# Nanobody mutations at the interface with the ATP synthase epsilon chain

Target, the ATP synthase epsilon chain: MPLMTLKVLLPFEVFAVETNVSHIVVETAQGSFGLLPRRLDCVAALVPGILSFHSEAQGEVFLALDAGVLVKTGQTVVISARRALRGDDLSRLHDAIEQQFLTLDTQELAMRATMARLESGFMRRFASLHDRPL

Starting nanobody binder, numbered sequentially along the chain: QVQLVESGGGLVQSGDSLRLSCTASGRTSEIASMGWYRQAPGKRRELVADIYSNGITGYADSVKGRFTISRDNTKDTVYLQMNSLKPEDTAVYYCNAEVLYSGKDYWGKGTQVTVSS

The two are predicted to dock like this:
């Protein structure tokens, strides 16, 4: 069975390129979307949530993903998202989504200067601890 | 287990329409997607349309703009509306359902669609 290649792109970088992916699960406004290798080309609008994927090399992997678009073309799946975070703990990823990705609209203008200074993909996990070199 | 029953096939003329339906029963909550394959004599089975549990659809290039896949409110029945049928659409059409994590799939018995010129 041919497997998928997953690419996760952010505005300024390639966040992840994963090969031999057997399934991808993302969140849409209509619910979870489980993408499989044999399925036809599609486009999906994503809401902030957990992305999971499986590969033989890595097992089940989880990412926090901001709003974006998924495009499947053949066995290649490209996700373009505003932000993404890696993590080893689902609860920390859920917290990051709530704190960083699901902001209230009424406060968004006041927070633009603050959010522009946040560049790390692992913000919630390290709110009290800074893992950057220094 | 999941059981799939198709209906709606038949003989039509080029340019006509048909609507196929497929009803799923059993452990349907684990179905990630449902779709329609077709197999013409001497050809490999090909996926022509599918629909995910959240309503996202996909189409093969050969049927885009002519076929529409949809589901009912219960999500147990999937329809394939086939418009502007051509003789090359002649095939046995099979309903398929795929379960996410196991990769297991289920098949209906198929329904014949024949399009005369």
């Amino acid at each position: 069975m041919p497997l998928m290649t997953l690419k996760v792109l952010l505005p300024f970088e390639v966040f992840a390129v994963e090969t031999n992916v057997s399934h991808i699960v993302v969140e849409t406004a209509q619910g979870s979307f489980g993408l499989l290798p044999r399925r036809l080309d599609c486009v999906a609008a994503l809401v902030p949530g957990i992305l999971s994927f499986h590969s033989e090399a890595q097992g089940e992997v989880f990412l926090a993903l901001d709003a974006g678009v998924l495009v499947k073309t053949g066995q290649t799946v490209v996700i373009s998202a505003r932000r993404a975070l890696r993590g080893d703990d689902l609860s920390r990823l859920h917290d990051a989504i709530e704190q960083q990705f699901l902001t209230l609209d009424t406060q968004e203008l006041a927070m633009r200067a603050t959010m522009a200074r946040l560049e790390s993909g692992f913000m919630r996990r390290f709110a009290s601890l800074h893992d950057r070199p220094l | 287990q999941v059981q799939l029953v198709e209906s709606g096939g038949g003989l039509v003329q080029s340019g006509d329409s048909l609507r196929l339906s497929c009803t799923a029963s059993g452990r349907t909550s684990e179905i990630a997607s449902m779709g329609w394959y077709r197999q013409a004599p001497g050809k490999r089975r090909e996926l022509v349309a599918d629909i995910y549990s959240n309503g996202i659809t996909g189409y093969a290039d050969s049927v885009k703009g002519r076929f529409t896949i949809s589901r009912d409110n219960t999500k147990d029945t999937v329809y394939l509306q086939m418009n502007s049928l051509k003789p090359e659409d002649t095939a046995v059409y099979y309903c398929n359902a795929e379960v996410l994590y196991s990769g297991k799939d289920y098949w209906g018995k198929g329904t014949q669609v024949t399009v005369s010129s």

All structures and effects described here are predictions from a structural model and have not been verified by measurement.

## The CDRs around target Phe33 and Arg39

The first candidate, E30D with S33E in CDR1, is strongly disfavored by the calculation relative to the starting design, which remains the baseline. Binder Glu30 has no stable target contact, while Ser33 hydrogen-bonds to target Arg39. Glutamate could in principle pair with that arginine, but the candidate has no reliable pose, perhaps because the longer side chain does not fit.

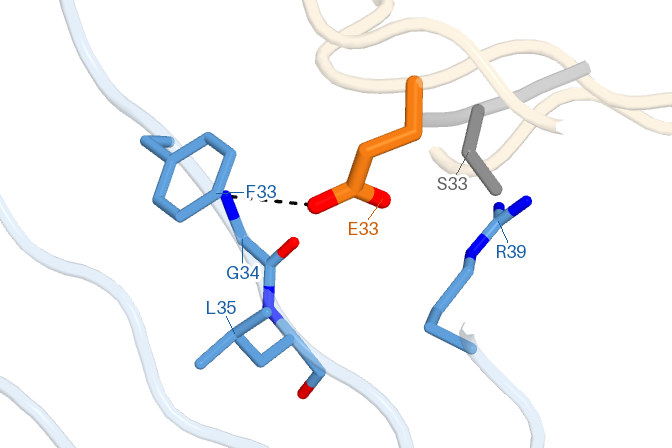
S33E beside target Phe33, Gly34, Leu35 and Arg39, with the old side chain gray, the new one orange and target residues blue. The close-ups each come from a single predicted structure, whose polar contacts are dashed; the text goes by what most predictions agree on, which may be fewer bonds.

With N54G and N96L, predicted affinity falls sharply. Asn54 in CDR2 hydrogen-bonds to target Thr28 and lies against Gln30 and Phe33, and Asn96 in CDR3 hydrogen-bonds to target Arg39. Neither replacement has a side chain capable of such bonds, which may explain why no dependable binding mode emerges.

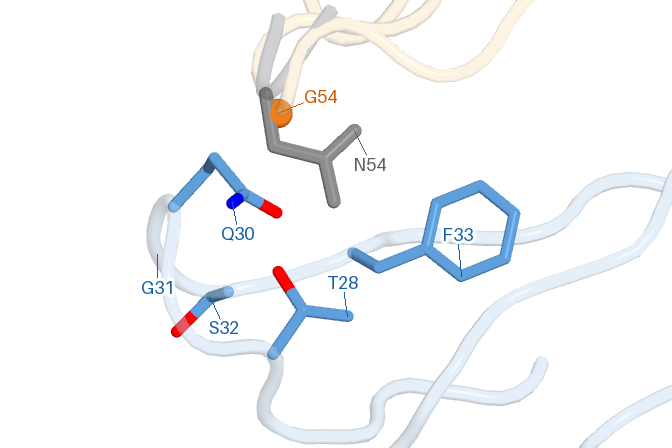
N54G, overlaid on the baseline pose, near target Thr28, Gln30 and Phe33.

The pair I56T and E98Y is expected to hurt badly. Ile56 in CDR2 rests on target Phe33 and Ala44, while Glu98 in CDR3 touches target Leu36 and forms salt bridges with Arg38 and Arg39. The pose becomes uncertain; the smaller nonpolar surface, the lost negative charge or both could be responsible.

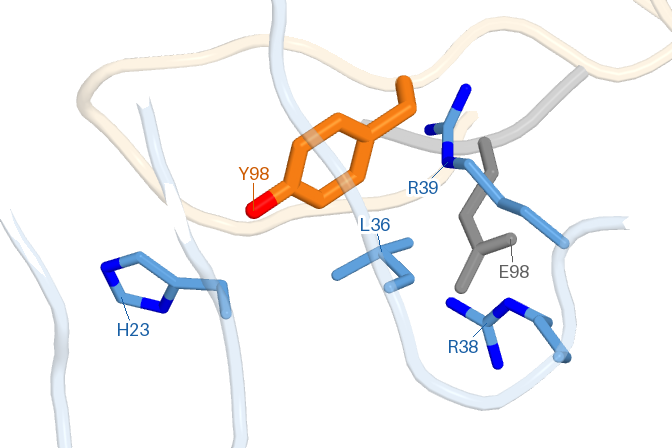
E98Y with target His23, Leu36, Arg38 and Arg39.

Combining D50E and Y52R in CDR2 is predicted to destabilize the complex severely. Asp50 contacts target Arg39 and Leu40 and hydrogen-bonds to the Leu40 backbone; Tyr52 covers target Phe33, Gly34, Leu35 and Arg39. The model cannot place this candidate with confidence. A longer acid may miss the backbone bond, and an added arginine may repel Arg39.

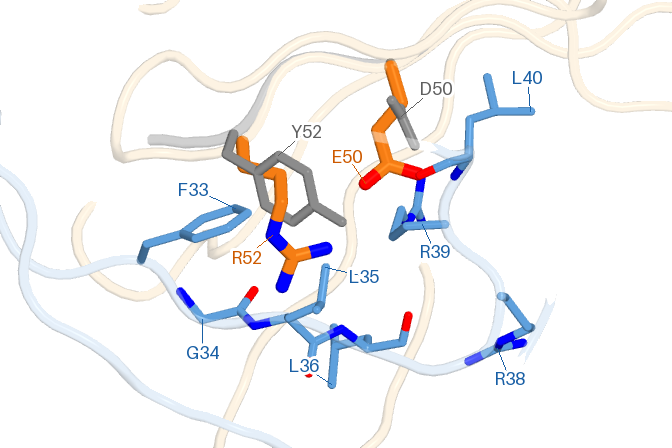
Y52R and D50E, overlaid on the baseline pose, near target Phe33, Arg39 and Leu40.

## Peripheral positions and binder Asn96

M34T in CDR1 with T57A in CDR2 is strongly favored by the calculation, and this candidate becomes the baseline. Binder residue 34 only grazes target Arg39 before and after, and Ala57 gives up the faint contact of Thr57 with target Asp41 and Cys42.

The gains lie elsewhere: binder Ser33 and Asn96 add hydrogen bonds involving backbone atoms with target Arg39, and Tyr52 bonds to the backbone of target Leu36. This suggests an indirect effect on how the loops sit, although neither mutation can be credited separately.

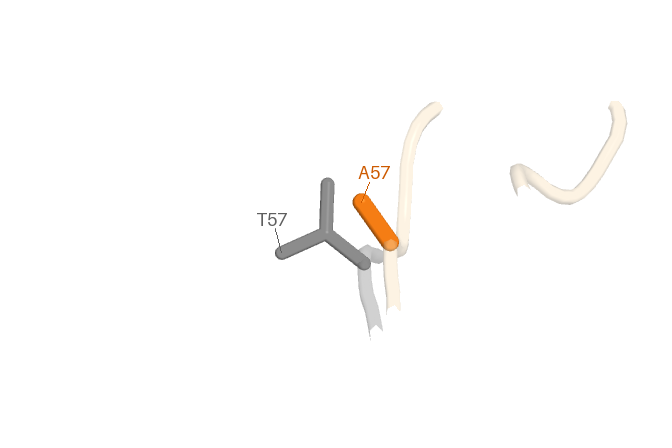
T57A, with no target residue near enough to be drawn.

N96Y alone is far inferior by the score. Binder Asn96 holds target Arg39 through side-chain and backbone hydrogen bonds, whereas the tyrosine candidate has no credible pose. Taken with the earlier leucine candidate, this suggests that the site suits a compact polar residue better than a bulky or hydrophobic one.

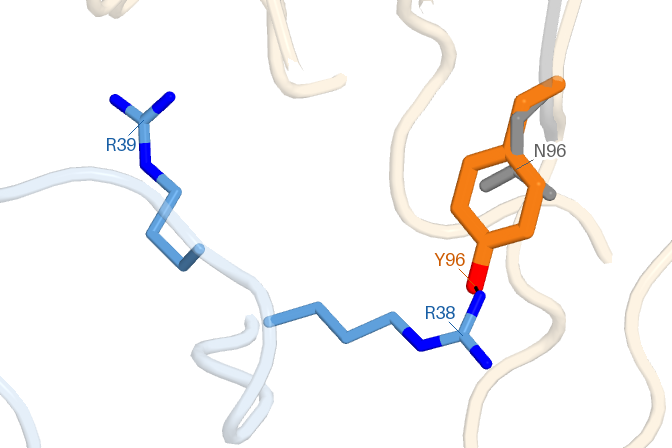
N96Y beside target Arg38 and Arg39.

Predicted affinity drops steeply for S53N with G58F, both in CDR2. Binder Ser53 only brushes target Ser32, and Gly58 is at the fringe of target Leu40 and Asp41. Such light contacts do not explain the loss of a defined pose, though both replacements need more room.

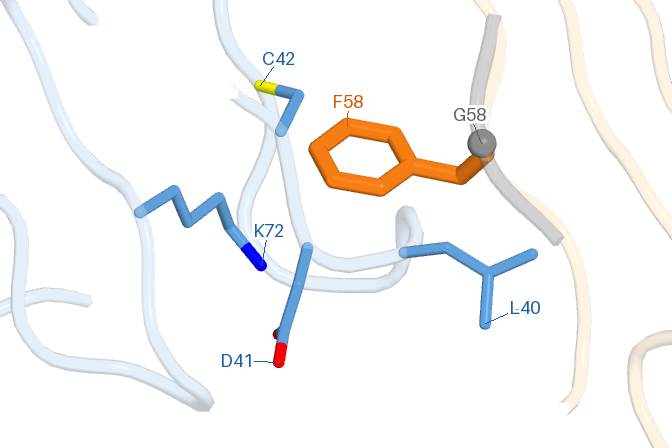
G58F, overlaid on the baseline pose, with target Leu40, Asp41, Cys42 and Lys72.

The calculation also heavily disfavors G35M with G58D. Gly35 in CDR1 lies just within reach of target Arg39, and Gly58 borders target Leu40 and Asp41. No reliable complex is modelled. Side chains at these glycines may crowd the interface or strain the nanobody, and Asp58 would bring like charge toward target Asp41.

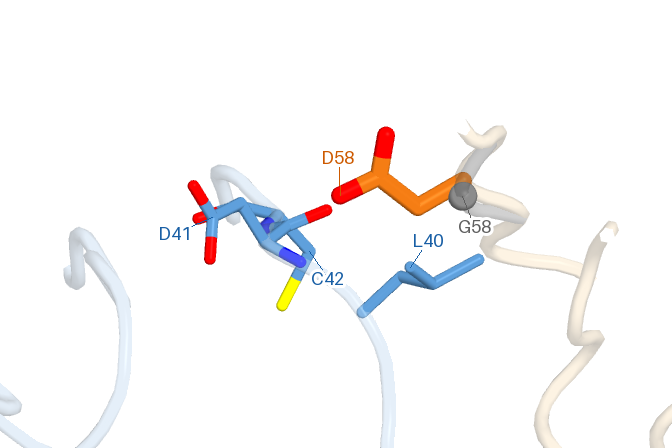
G58D, overlaid on the baseline pose, near target Leu40, Asp41 and Cys42.

## CDR2 and neighboring contacts with target residues 33 to 40

Y52V is predicted to destabilize the complex considerably. Binder Tyr52 spans target Phe33, Gly34, Leu35 and Arg39 and bonds to the Leu36 backbone; valine retains only the Phe33 and Arg39 contacts. Target Arg39 also changes partners, losing its bonds to binder Ser33 while gaining a salt bridge with Asp50 and a backbone hydrogen bond with Ile56.

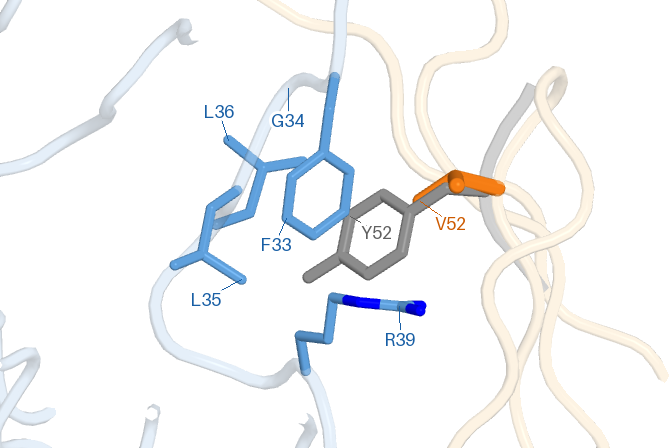
Y52V against target Phe33, Gly34, Leu35, Leu36 and Arg39.

Y52L is likewise much inferior by the score. Leucine touches only target Phe33, and the backbone hydrogen bonds linking binder Ser33 and Asn96 to target Arg39 disappear. An aliphatic side chain seems a poor substitute here, offering neither the ring's broad coverage nor a polar group.

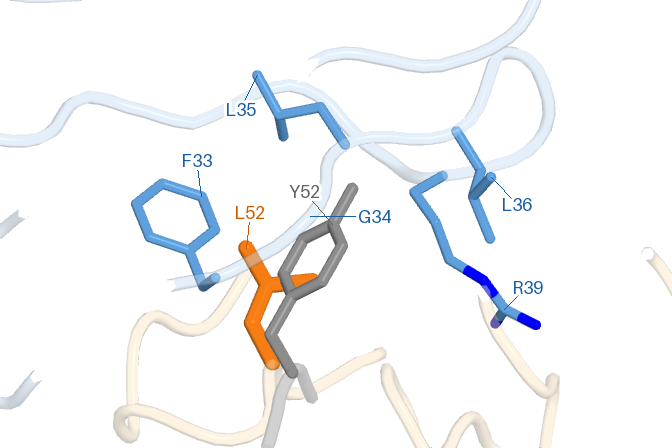
Y52L against target Phe33, Gly34, Leu35, Leu36 and Arg39.

For D50L, the predicted fall in affinity is large. Binder Asp50 sits against target Arg39 and accepts a hydrogen bond from the Leu40 backbone. Leucine is similar in size but can neither accept that bond nor offset the arginine's charge, a likely reason that the pose is unresolved.

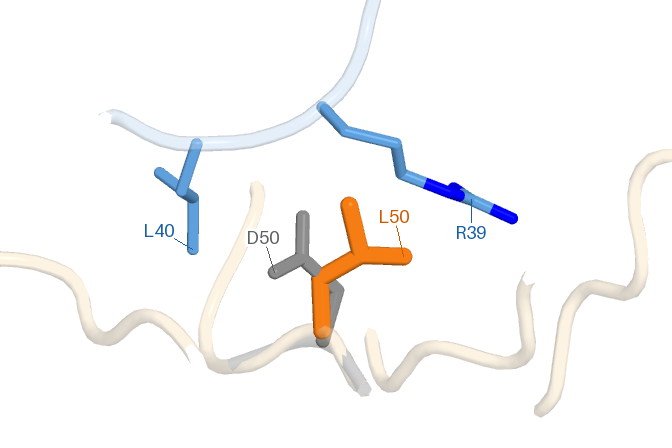
D50L, overlaid on the baseline pose, beside target Arg39 and Leu40.

Together, S33E and E98I are expected to hurt substantially. They replace the binder serine that hydrogen-bonds to target Arg39 and the glutamate that pairs with both Arg38 and Arg39. No trustworthy pose results, so an acid at position 33 apparently cannot stand in for the original arrangement.

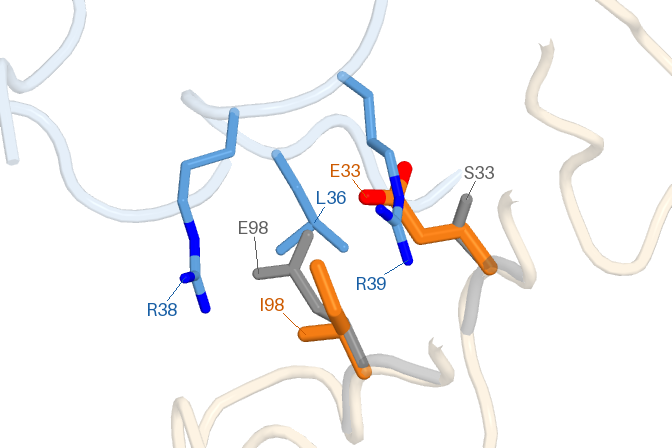
E98I and S33E, overlaid on the baseline pose, with target Leu36, Arg38 and Arg39.

G58N with Y101F is strongly disfavored. Binder Gly58 makes only marginal contact with target Leu40 and Asp41, and Tyr101 in CDR3 leans on target His23. The candidate lacks a settled pose. Phenylalanine keeps the ring, which casts suspicion on another replacement of Gly58, but the missing hydroxyl could also matter.

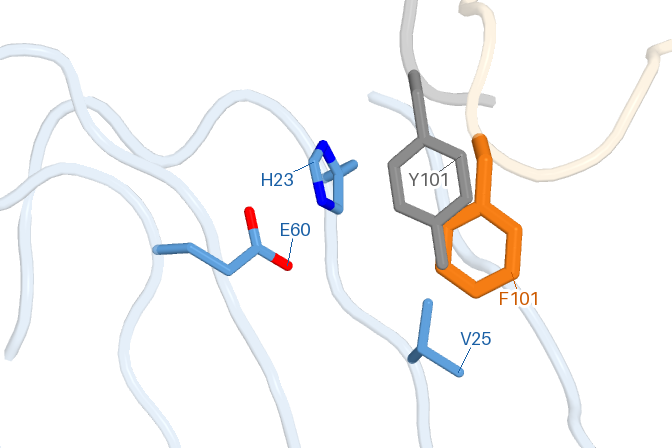
Y101F with target His23, Val25 and Glu60.

With Y52S, predicted affinity rises, and the mutation joins M34T and T57A in the baseline. Serine keeps only the contact with target Phe33, giving up the tyrosine's wider packing and its bond to the Leu36 backbone. Target Arg39 releases binder Ser33, forming a salt bridge with Asp50 and a backbone hydrogen bond with Ile56, while binder Glu98 gains packing against target Arg38.

Valine produces the same exchange at Arg39 yet scores poorly, so these contacts alone do not account for the gain. A small polar side chain may suit the rearranged site better than a hydrophobic one.

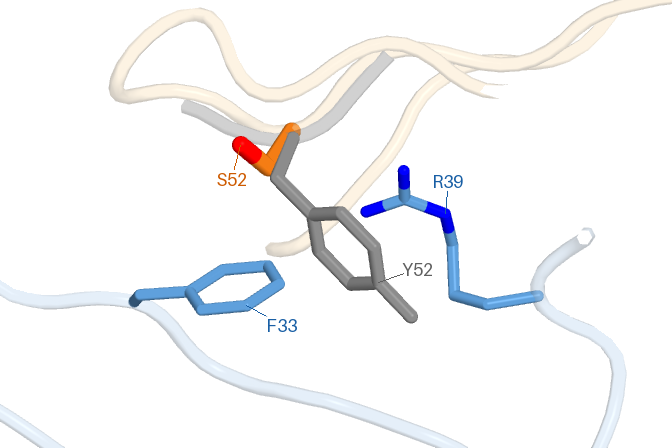
Y52S near target Phe33 and Arg39, with the preceding binder overlaid on the candidate's pose.

## CDR3 and the target surface from His23 to Arg38

S33R with L100R is predicted to be highly destabilizing. Binder Ser33 now only skims target Arg39, but Leu100 in CDR3 nestles against target His23, Val25, Gly34 and Leu36. The binding mode becomes uncertain, plausibly because one arginine approaches a positive loop and the other puts charge on a largely nonpolar patch.

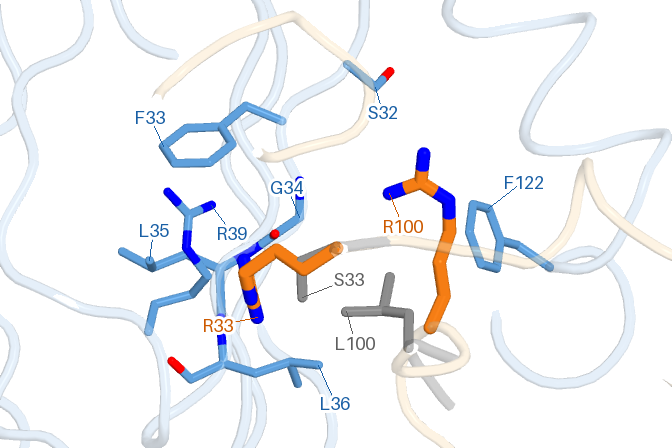
L100R and S33R, overlaid on the baseline pose, near target Phe33, Gly34, Leu36 and Arg39.

The candidate carrying S52G and L100F scores far below the baseline. Binder Gly52 loses the contact with target Phe33 and scarcely reaches Arg39. Phe100 retains target Gly34 but not His23, Val25 or Leu36, suggesting that a rigid ring fits this patch less well than leucine. Either loss could drive the result.

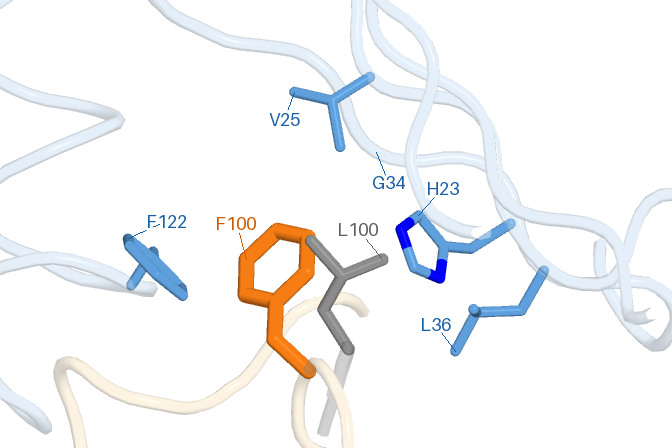
L100F with target His23, Val25, Gly34, Leu36 and Phe122.

D105E in CDR3 leaves predicted affinity essentially unchanged and is not carried forward. Both acids form a salt bridge with target Arg38, so charge appears to matter more here than exact length.

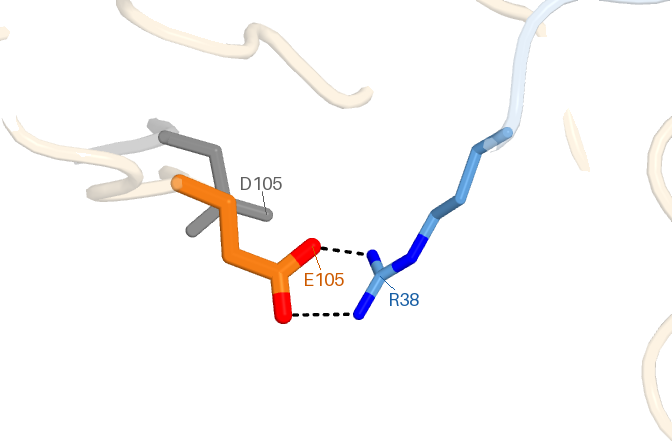
D105E beside target Arg38.

Y59H in CDR2 with V99P in CDR3 is about neutral by the score, and the baseline stands. Binder residue 59 keeps a glancing contact with target Leu40 but loses that with Asp41, and residue 99 stays at the edge of target Leu36. Binder Asn54 gains a hydrogen bond to the target Gly31 backbone while Glu98 loses packing against target Arg38, changes that may offset each other.

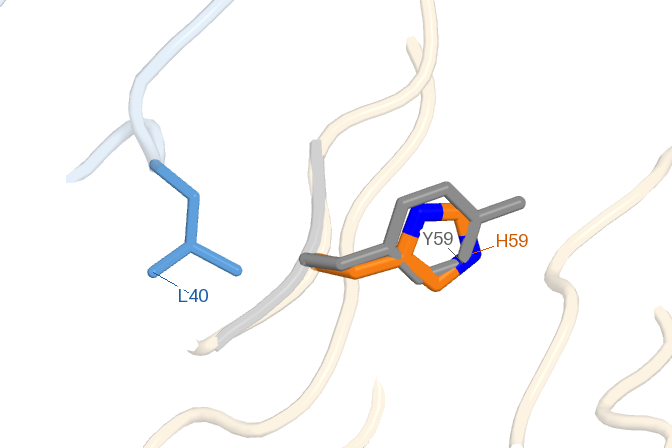
Y59H beside target Leu40.

## The modelled interface and its preferences

The best design carries M34T, Y52S and T57A. It has a confidently modelled interface and is far superior to the starting design by the score.

Final sequence: QVQLVESGGGLVQSGDSLRLSCTASGRTSEIASTGWYRQAPGKRRELVADISSNGIAGYADSVKGRFTISRDNTKDTVYLQMNSLKPEDTAVYYCNAEVLYSGKDYWGKGTQVTVSS

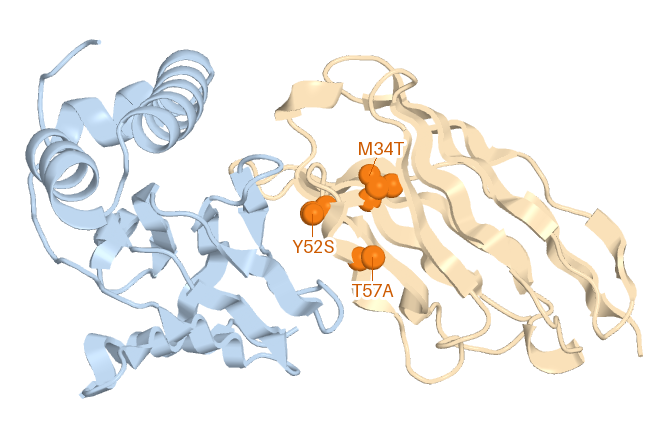
The whole final complex, with the target pale blue, the binder pale orange and side chains that differ from the start as orange spheres.

The predictions favor acidic binder residues facing the target's arginine loop: Asp50 for Arg39 and the Leu40 backbone, and Glu98 and either acid at position 105 for Arg38. Nonpolar packing surrounds these pairs, with framework Leu47 on target Leu40, Ile56 on target Phe33, Cys42 and Ala44, and Leu100 on target His23, Val25, Gly34 and Leu36. Binder Tyr101 adds contact with target His23, and Asn54 supplies a hydrogen bond to target Thr28.

At binder position 52, serine is preferred to tyrosine, and both to valine or leucine. Thr34 and Ala57 are favored as a pair despite making little direct contact.

The calculations argue most directly against leucine at position 50, tyrosine at 96 and those aliphatic residues at 52. Less certainly, because the mutations come in pairs, they discourage removing the acid at 98, adding long charged side chains at 33, replacing Leu100 with arginine or phenylalanine, and giving Gly35 or Gly58 a side chain.